# Nanobody recognition of a FAS1 domain-containing protein

The target is a FAS1 domain-containing protein from Glomeromycetes.

Target sequence: MEKDLTTFVDYLRMFGDIIDRLDDKDESLTLFAPINKVFHNATNKPSYVTSSSEDPMEKIRRFVLAHIVPKSSKLHNGEKLDTLLEGTKIEVKLGNDGNFILNEKANTGMTKEAVNGRFYKIDATLI

Starting nanobody, numbered sequentially along the chain like the target: QVQLVQSGGGLVQAGGSLRLSCAASVRLSDFNTMGWYRQAPGKQRELVADITMFGSTNYADSGKGRFTISRDNAKNTVYLQMNRLKPEDTAVYYCHATDVVDPDAQAWGQGTQVTVSS

Structure prediction before any mutation:
């Protein structure tokens, strides 16, 4: 159990169908999991959150799907990866330290390969 | 725009207690986290405590064991109970919330002064 992923894991647990796919050994999925710090990074910016009529469950589902890629392979510099959220891609660039930078903002951290062979911890959201 | 309206705070003697409240203009389920930051004069703003939409809490070491954060979804309100207050807890306390999926979409309360006399 990853201690710094509790927020993202809680989001995943809301969607039994997604959990079933992640647990399915016949599936080739890669998960990019934002660390808790991503969700706790307060800024000094003026308040700009607007109210929304959109169901928060649907917002969270799309967010989760945008962090899952339907393949399980090494990342390569210059790739554009499809996600489980239709129409959404992840642009991969190789960083100076051998880590990957996703969508020009999310670093794979100190881990240069997927943790447990199936996921990366990242320090920003992909959407 | 979302508004976070704070109440509570004030002057209290060391060893005393205060309860801070933060009422949101929207349902709390629209936020991933809500919490409290504080800023003493000449210091950087620092996290005090936060609570997720699932009820999981996180506390800074400075208040751990003395402060309790809680939420009341029916009232769209988050509370910070501060016990055994010390002079070093003197600061302006700010309520904060982050959107469920967009961490750049954040809201701040107006600030509440807490002063702990020795």

All structures and outcomes here are computed predictions, and none has been tested by experiment.

## Candidate 1: D50N

With D50N introduced, the binder's predicted affinity for the target holds steady. In the starting design, which serves as the first reference, D50 of CDR2 forms a hydrogen bond with target H40. Asparagine is similar in size but uncharged, and it makes no consistent contact with the target. The hydrogen bond therefore seems to contribute little. The reference is unchanged.

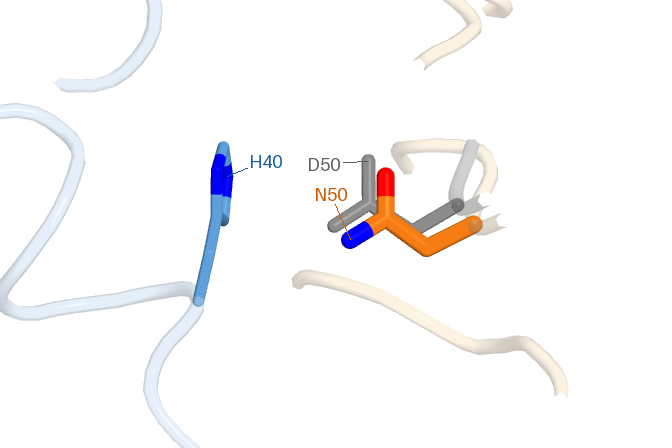
D50N beside target H40, with the old side chain in gray, the new one in orange and the target in blue. Only one of the repeated predictions is pictured each time, with dashes for its possible hydrogen bonds; a bond that most other predictions lack is treated as absent in the text.

## Candidate 2: F54Y

Predicted binding under F54Y is severely impaired. The ring of F54, in CDR2, rests against D10, Y11 and M14 on a target helix. With tyrosine there, the binder cannot be placed reliably, so there are no new contacts to compare. The only chemical difference is a hydroxyl group, which may find no room or no polar partner. F54 is kept.

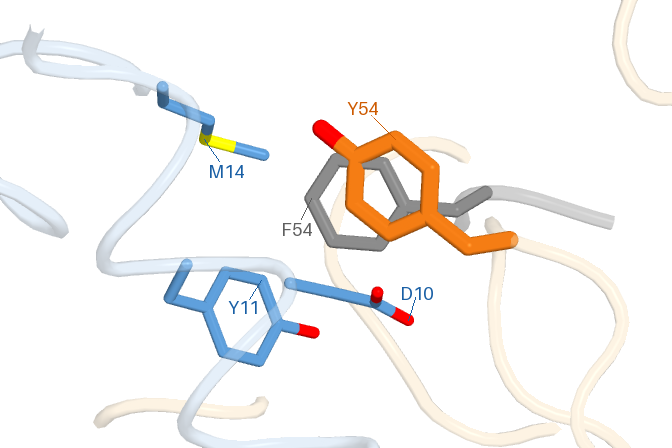
F54Y with target D10, Y11 and M14.

## Candidate 3: T98F

In a word, the prediction for T98F is worse, and by a wide margin. T98, in CDR3, only grazes target F39. The phenylalanine variant yields no dependable model of the complex. One plausible reading is that a large, rigid ring exceeds the space available and disturbs the fit of the loop. The mutation is discarded.

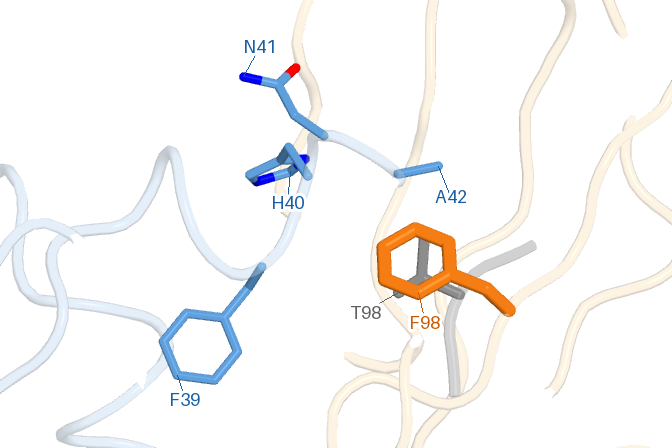
T98F with target F39, H40, N41 and A42.

## Candidate 4: N32I

For N32I, the computed affinity marks an improvement over the reference. N32, in CDR1, hydrogen-bonds to target Y11 and lies against F39. Isoleucine gives up the hydrogen bond but fits against both aromatic residues and reaches target T7. Elsewhere, binder D99 gains contact with target V49.

A polar group must shed water to enter an interface, so its hydrogen bond may bring little net benefit. Between aromatic rings, burying a branched hydrocarbon appears to be the better bargain. The N32I design becomes the reference.

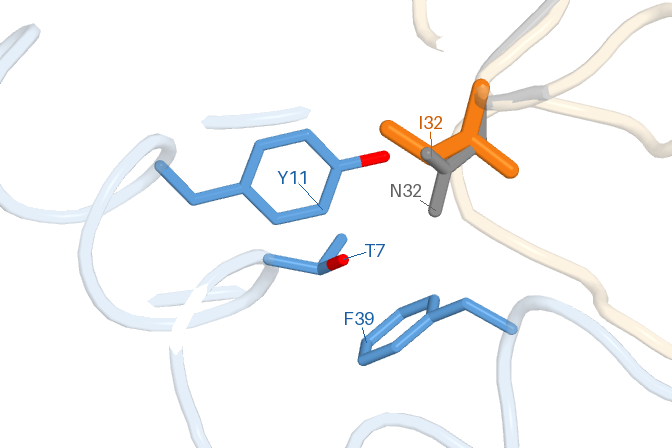
N32I with target T7, Y11 and F39.

## Candidate 5: T33S

The T33S variant is predicted to bind the target about as well as the reference. T33, in CDR1, leans on target H40, whereas serine, lacking the methyl group, only brushes F39 and H40. Binder D50 loses its hydrogen bond to H40, and binder V100 gains contact with target Y11. These changes may be minor, or they may offset each other. T33 stays.

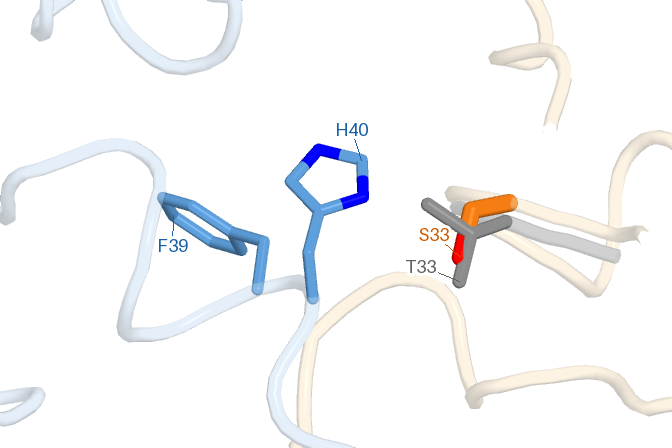
T33S with target F39 and H40.

## Candidate 6: R27T

With R27T in place, the modelled affinity stays level. The long arginine in CDR1 donates a hydrogen bond to the backbone of target E54 and lies along P56. The shorter threonine keeps no lasting contact, while binder V100 again picks up target Y11. A flexible, charged side chain pays a price for being held still, which may be why its contacts prove dispensable. The reference retains R27.

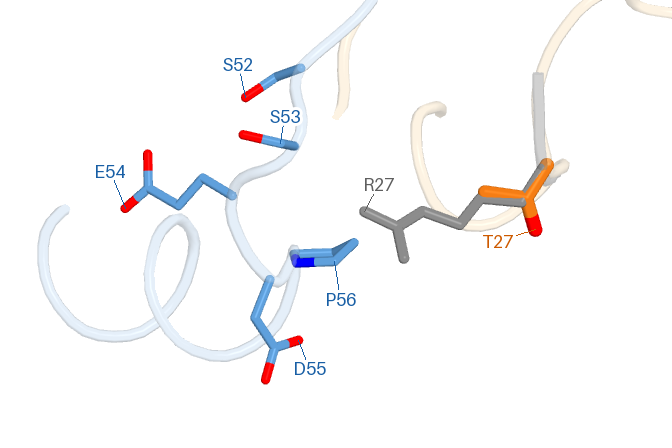
R27T with target S52, S53, E54, D55 and P56.

## Candidate 7: F54P

Binding under F54P is predicted to suffer badly. The mutation removes the aromatic ring that covers target D10, Y11 and M14, and no trustworthy binding arrangement emerges. Proline offers much less surface and also constrains the backbone, so lost packing and a distorted CDR2 are both possible causes. Together with F54Y, this suggests a site closely matched to phenylalanine. The reference stands.

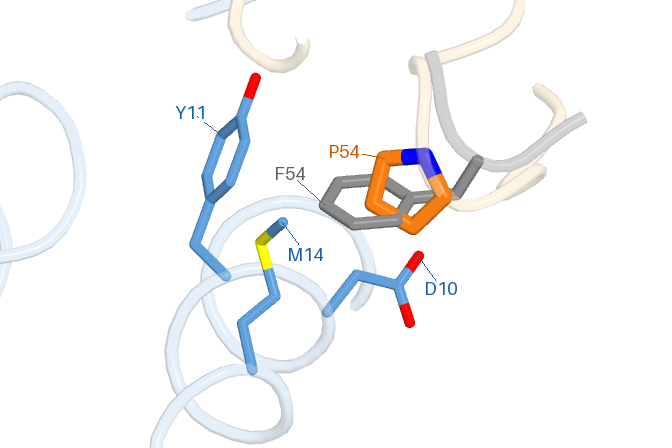
F54P with target D10, Y11 and M14.

## Candidate 8: P103V

The predicted verdict on P103V is favorable. In the reference, P103 of CDR3 sits against target V38 and T125. Valine keeps these contacts and adds F39, extending the nonpolar packing around the ring that binder I32 also meets. Removing proline may additionally let the loop settle differently.

The effects spread beyond the mutated site. Binder T33 and Y37 gain hydrogen bonds to the backbone of target F39 and A42, respectively, and binder V2 meets target T50. Binder D99 loses its salt bridge with target K59, a loss the overall adjustment seems to outweigh. P103V joins N32I in the reference.

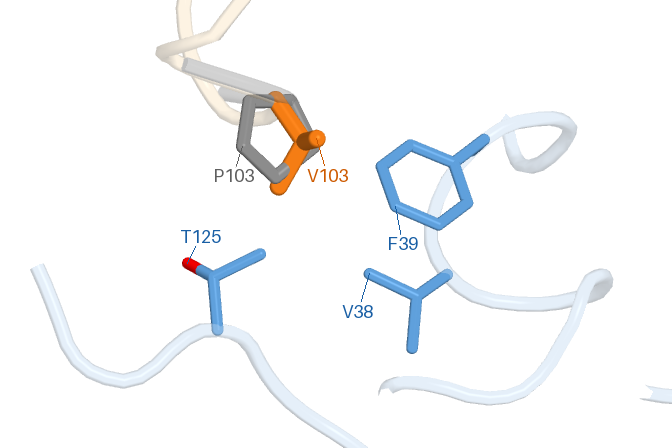
P103V with target V38, F39 and T125.

## Candidate 9: V101K

The computed affinity of V101K shows a steep decline from the reference. V101, in CDR3, nestles against target K59, I60 and F63. With lysine, the position of the binder becomes uncertain. A long, positively charged side chain is probably ill suited to a compact, largely nonpolar site, and the nearby charge of K59 could add repulsion. V101 is retained.

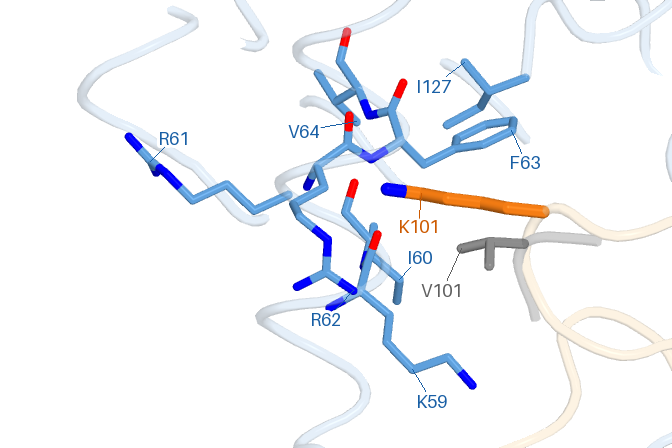
V101K, laid onto the earlier design's pose, with target K59, I60, R61, R62, F63, V64 and I127.

## Candidate 10: D50N

The D50N variant, now built on N32I and P103V, is expected to bind about as well as the reference. Here binder D50 both hydrogen-bonds to target H40 and presses against it. Asparagine preserves the packing without the bond, and binder V100 gains contact with target Y11. The same result in a different background strengthens the inference that the negative charge is not needed. The mutation is not adopted.

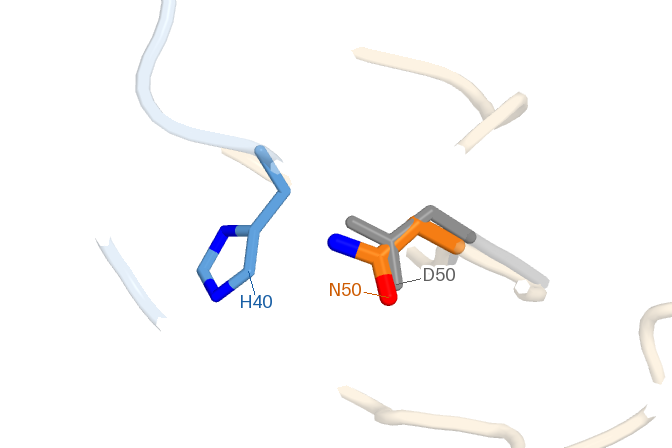
D50N with target H40.

## Candidate 11: V101F

With V101F introduced, predicted affinity falls sharply. Valine's contacts with target K59, I60 and F63 give way to a complex that cannot be modelled with confidence. Phenylalanine is uncharged and nonpolar, so charge cannot explain both this result and that of V101K. Both replacements are larger than valine and lack its β-branch, which points to size and shape as the constraint. The reference is unchanged.

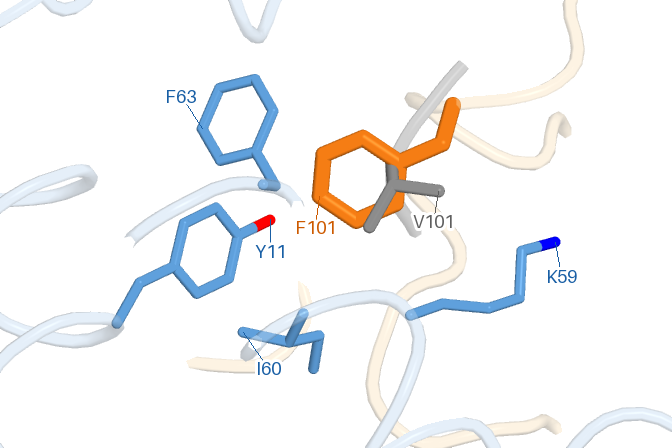
V101F with target Y11, K59, I60 and F63.

## Candidate 12: H96W

Modelled binding under H96W is impaired. H96, at the base of CDR3, touches target A42, and the larger tryptophan spreads across H40, N41 and A42. Binder V2 also gains contact with target S51, and the salt bridge between binder D99 and target K59 returns. These added contacts do not explain the decline, though the bulky ring may introduce strain or cover polar groups. H96 stays.

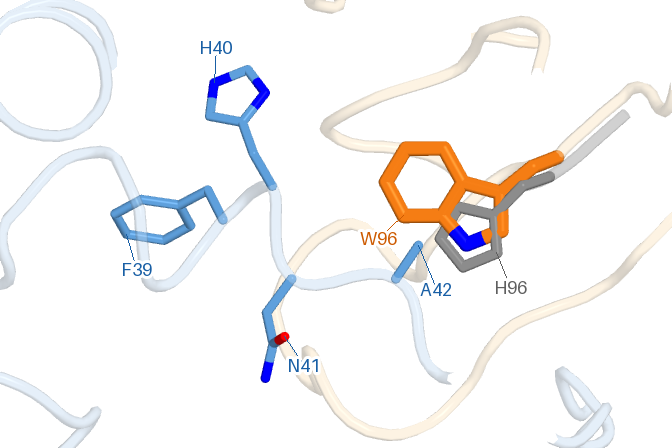
H96W with target F39, H40, N41 and A42.

## Candidate 13: T52L

T52L is best summed up as neutral for predicted affinity. T52, in CDR2, barely reaches target T7 and H40, while leucine makes firm contact with both. Binder W108 also gains a hydrogen bond to the backbone of target T43. In exchange, binder T33 and Y37 lose their hydrogen bonds to the backbone of target F39 and A42, and binder D50 no longer packs against H40. The local gain appears to be cancelled by these losses, and T52 remains.

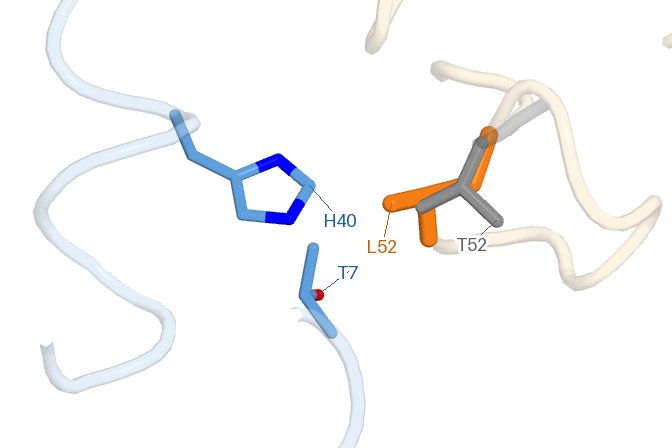
T52L with target T7 and H40.

## Candidate 14: T98I

For T98I, the affinity prediction is a step up from the reference. Where threonine in CDR3 only skims target F39, isoleucine rests against target H40. Binder Y37 loses its hydrogen bond to the backbone of target A42, apparently an affordable cost.

Isoleucine preserves threonine's β-branched shape while replacing the hydroxyl with a slightly longer nonpolar arm. Set beside T98F, which was made in the starting design, this suggests a gap that accepts modest enlargement but not an aromatic ring. T98I is carried into the reference.

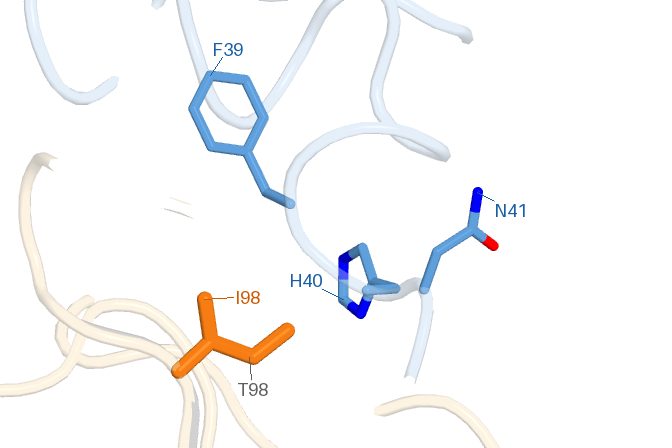
T98I with target F39, H40 and N41.

## Candidate 15: F54G

The F54G variant is predicted to bind the target far less well. Without a side chain, this CDR2 position loses its packing against target Y11 and M14 and keeps only a faint touch on D10. Binder F31 and D99 also lose contact with target V49, suggesting that the ring helps seat the binder as a whole. Given the tyrosine and proline results, the site seems to require both the bulk of phenylalanine and its plain, nonpolar edge. F54 is kept.

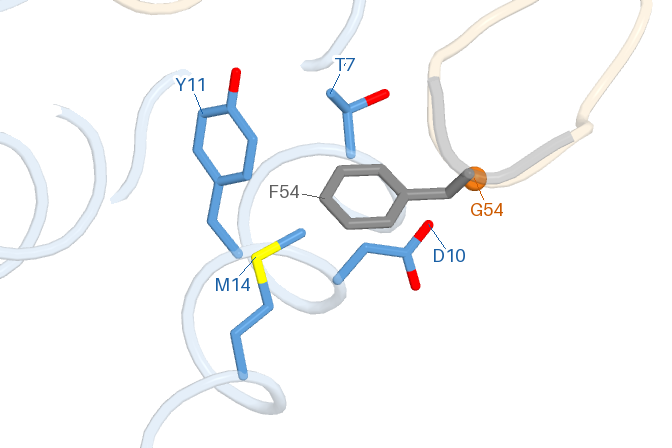
F54G with target T7, D10, Y11 and M14.

## The final design

The best design combines N32I, T98I and P103V. It is predicted to bind far better than the starting nanobody, and its interface is modelled with confidence.

Final sequence: QVQLVQSGGGLVQAGGSLRLSCAASVRLSDFITMGWYRQAPGKQRELVADITMFGSTNYADSGKGRFTISRDNAKNTVYLQMNRLKPEDTAVYYCHAIDVVDVDAQAWGQGTQVTVSS

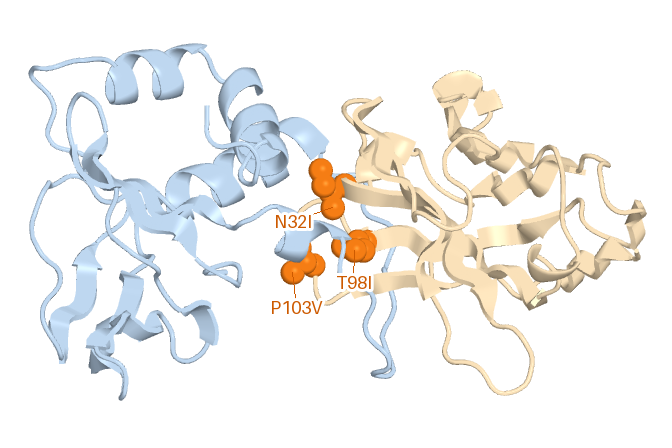
The whole final complex, with the target in pale blue, the binder in pale orange and the side chains that differ from the start as orange spheres.

## What the target wants from a binder

The predictions favor closely fitted nonpolar side chains against the target's helices. Binder position 54 prefers phenylalanine over target D10, Y11 and M14, and position 101 prefers a compact valine against K59, I60 and F63. Branched aliphatic residues suit the surface around target F39 and H40: isoleucine at binder position 32 against T7, Y11 and F39, isoleucine at 98 against H40, and valine at 103 against V38, F39 and T125.

Binder V2, Y37, V100 and Q106 supply hydrogen bonds involving backbone atoms, although their importance is untested by mutation. Binder positions 27, 33, 50 and 52 tolerate the replacements tried, and neither the hydrogen bond from D50 to target H40 nor the salt bridge from binder D99 to target K59 appears essential.

The predictions argue against tyrosine, proline or glycine at binder position 54, lysine or phenylalanine at 101, and larger aromatic rings at 96 or 98. They favor filling small gaps with modest nonpolar side chains while leaving the close fits at 54 and 101 intact.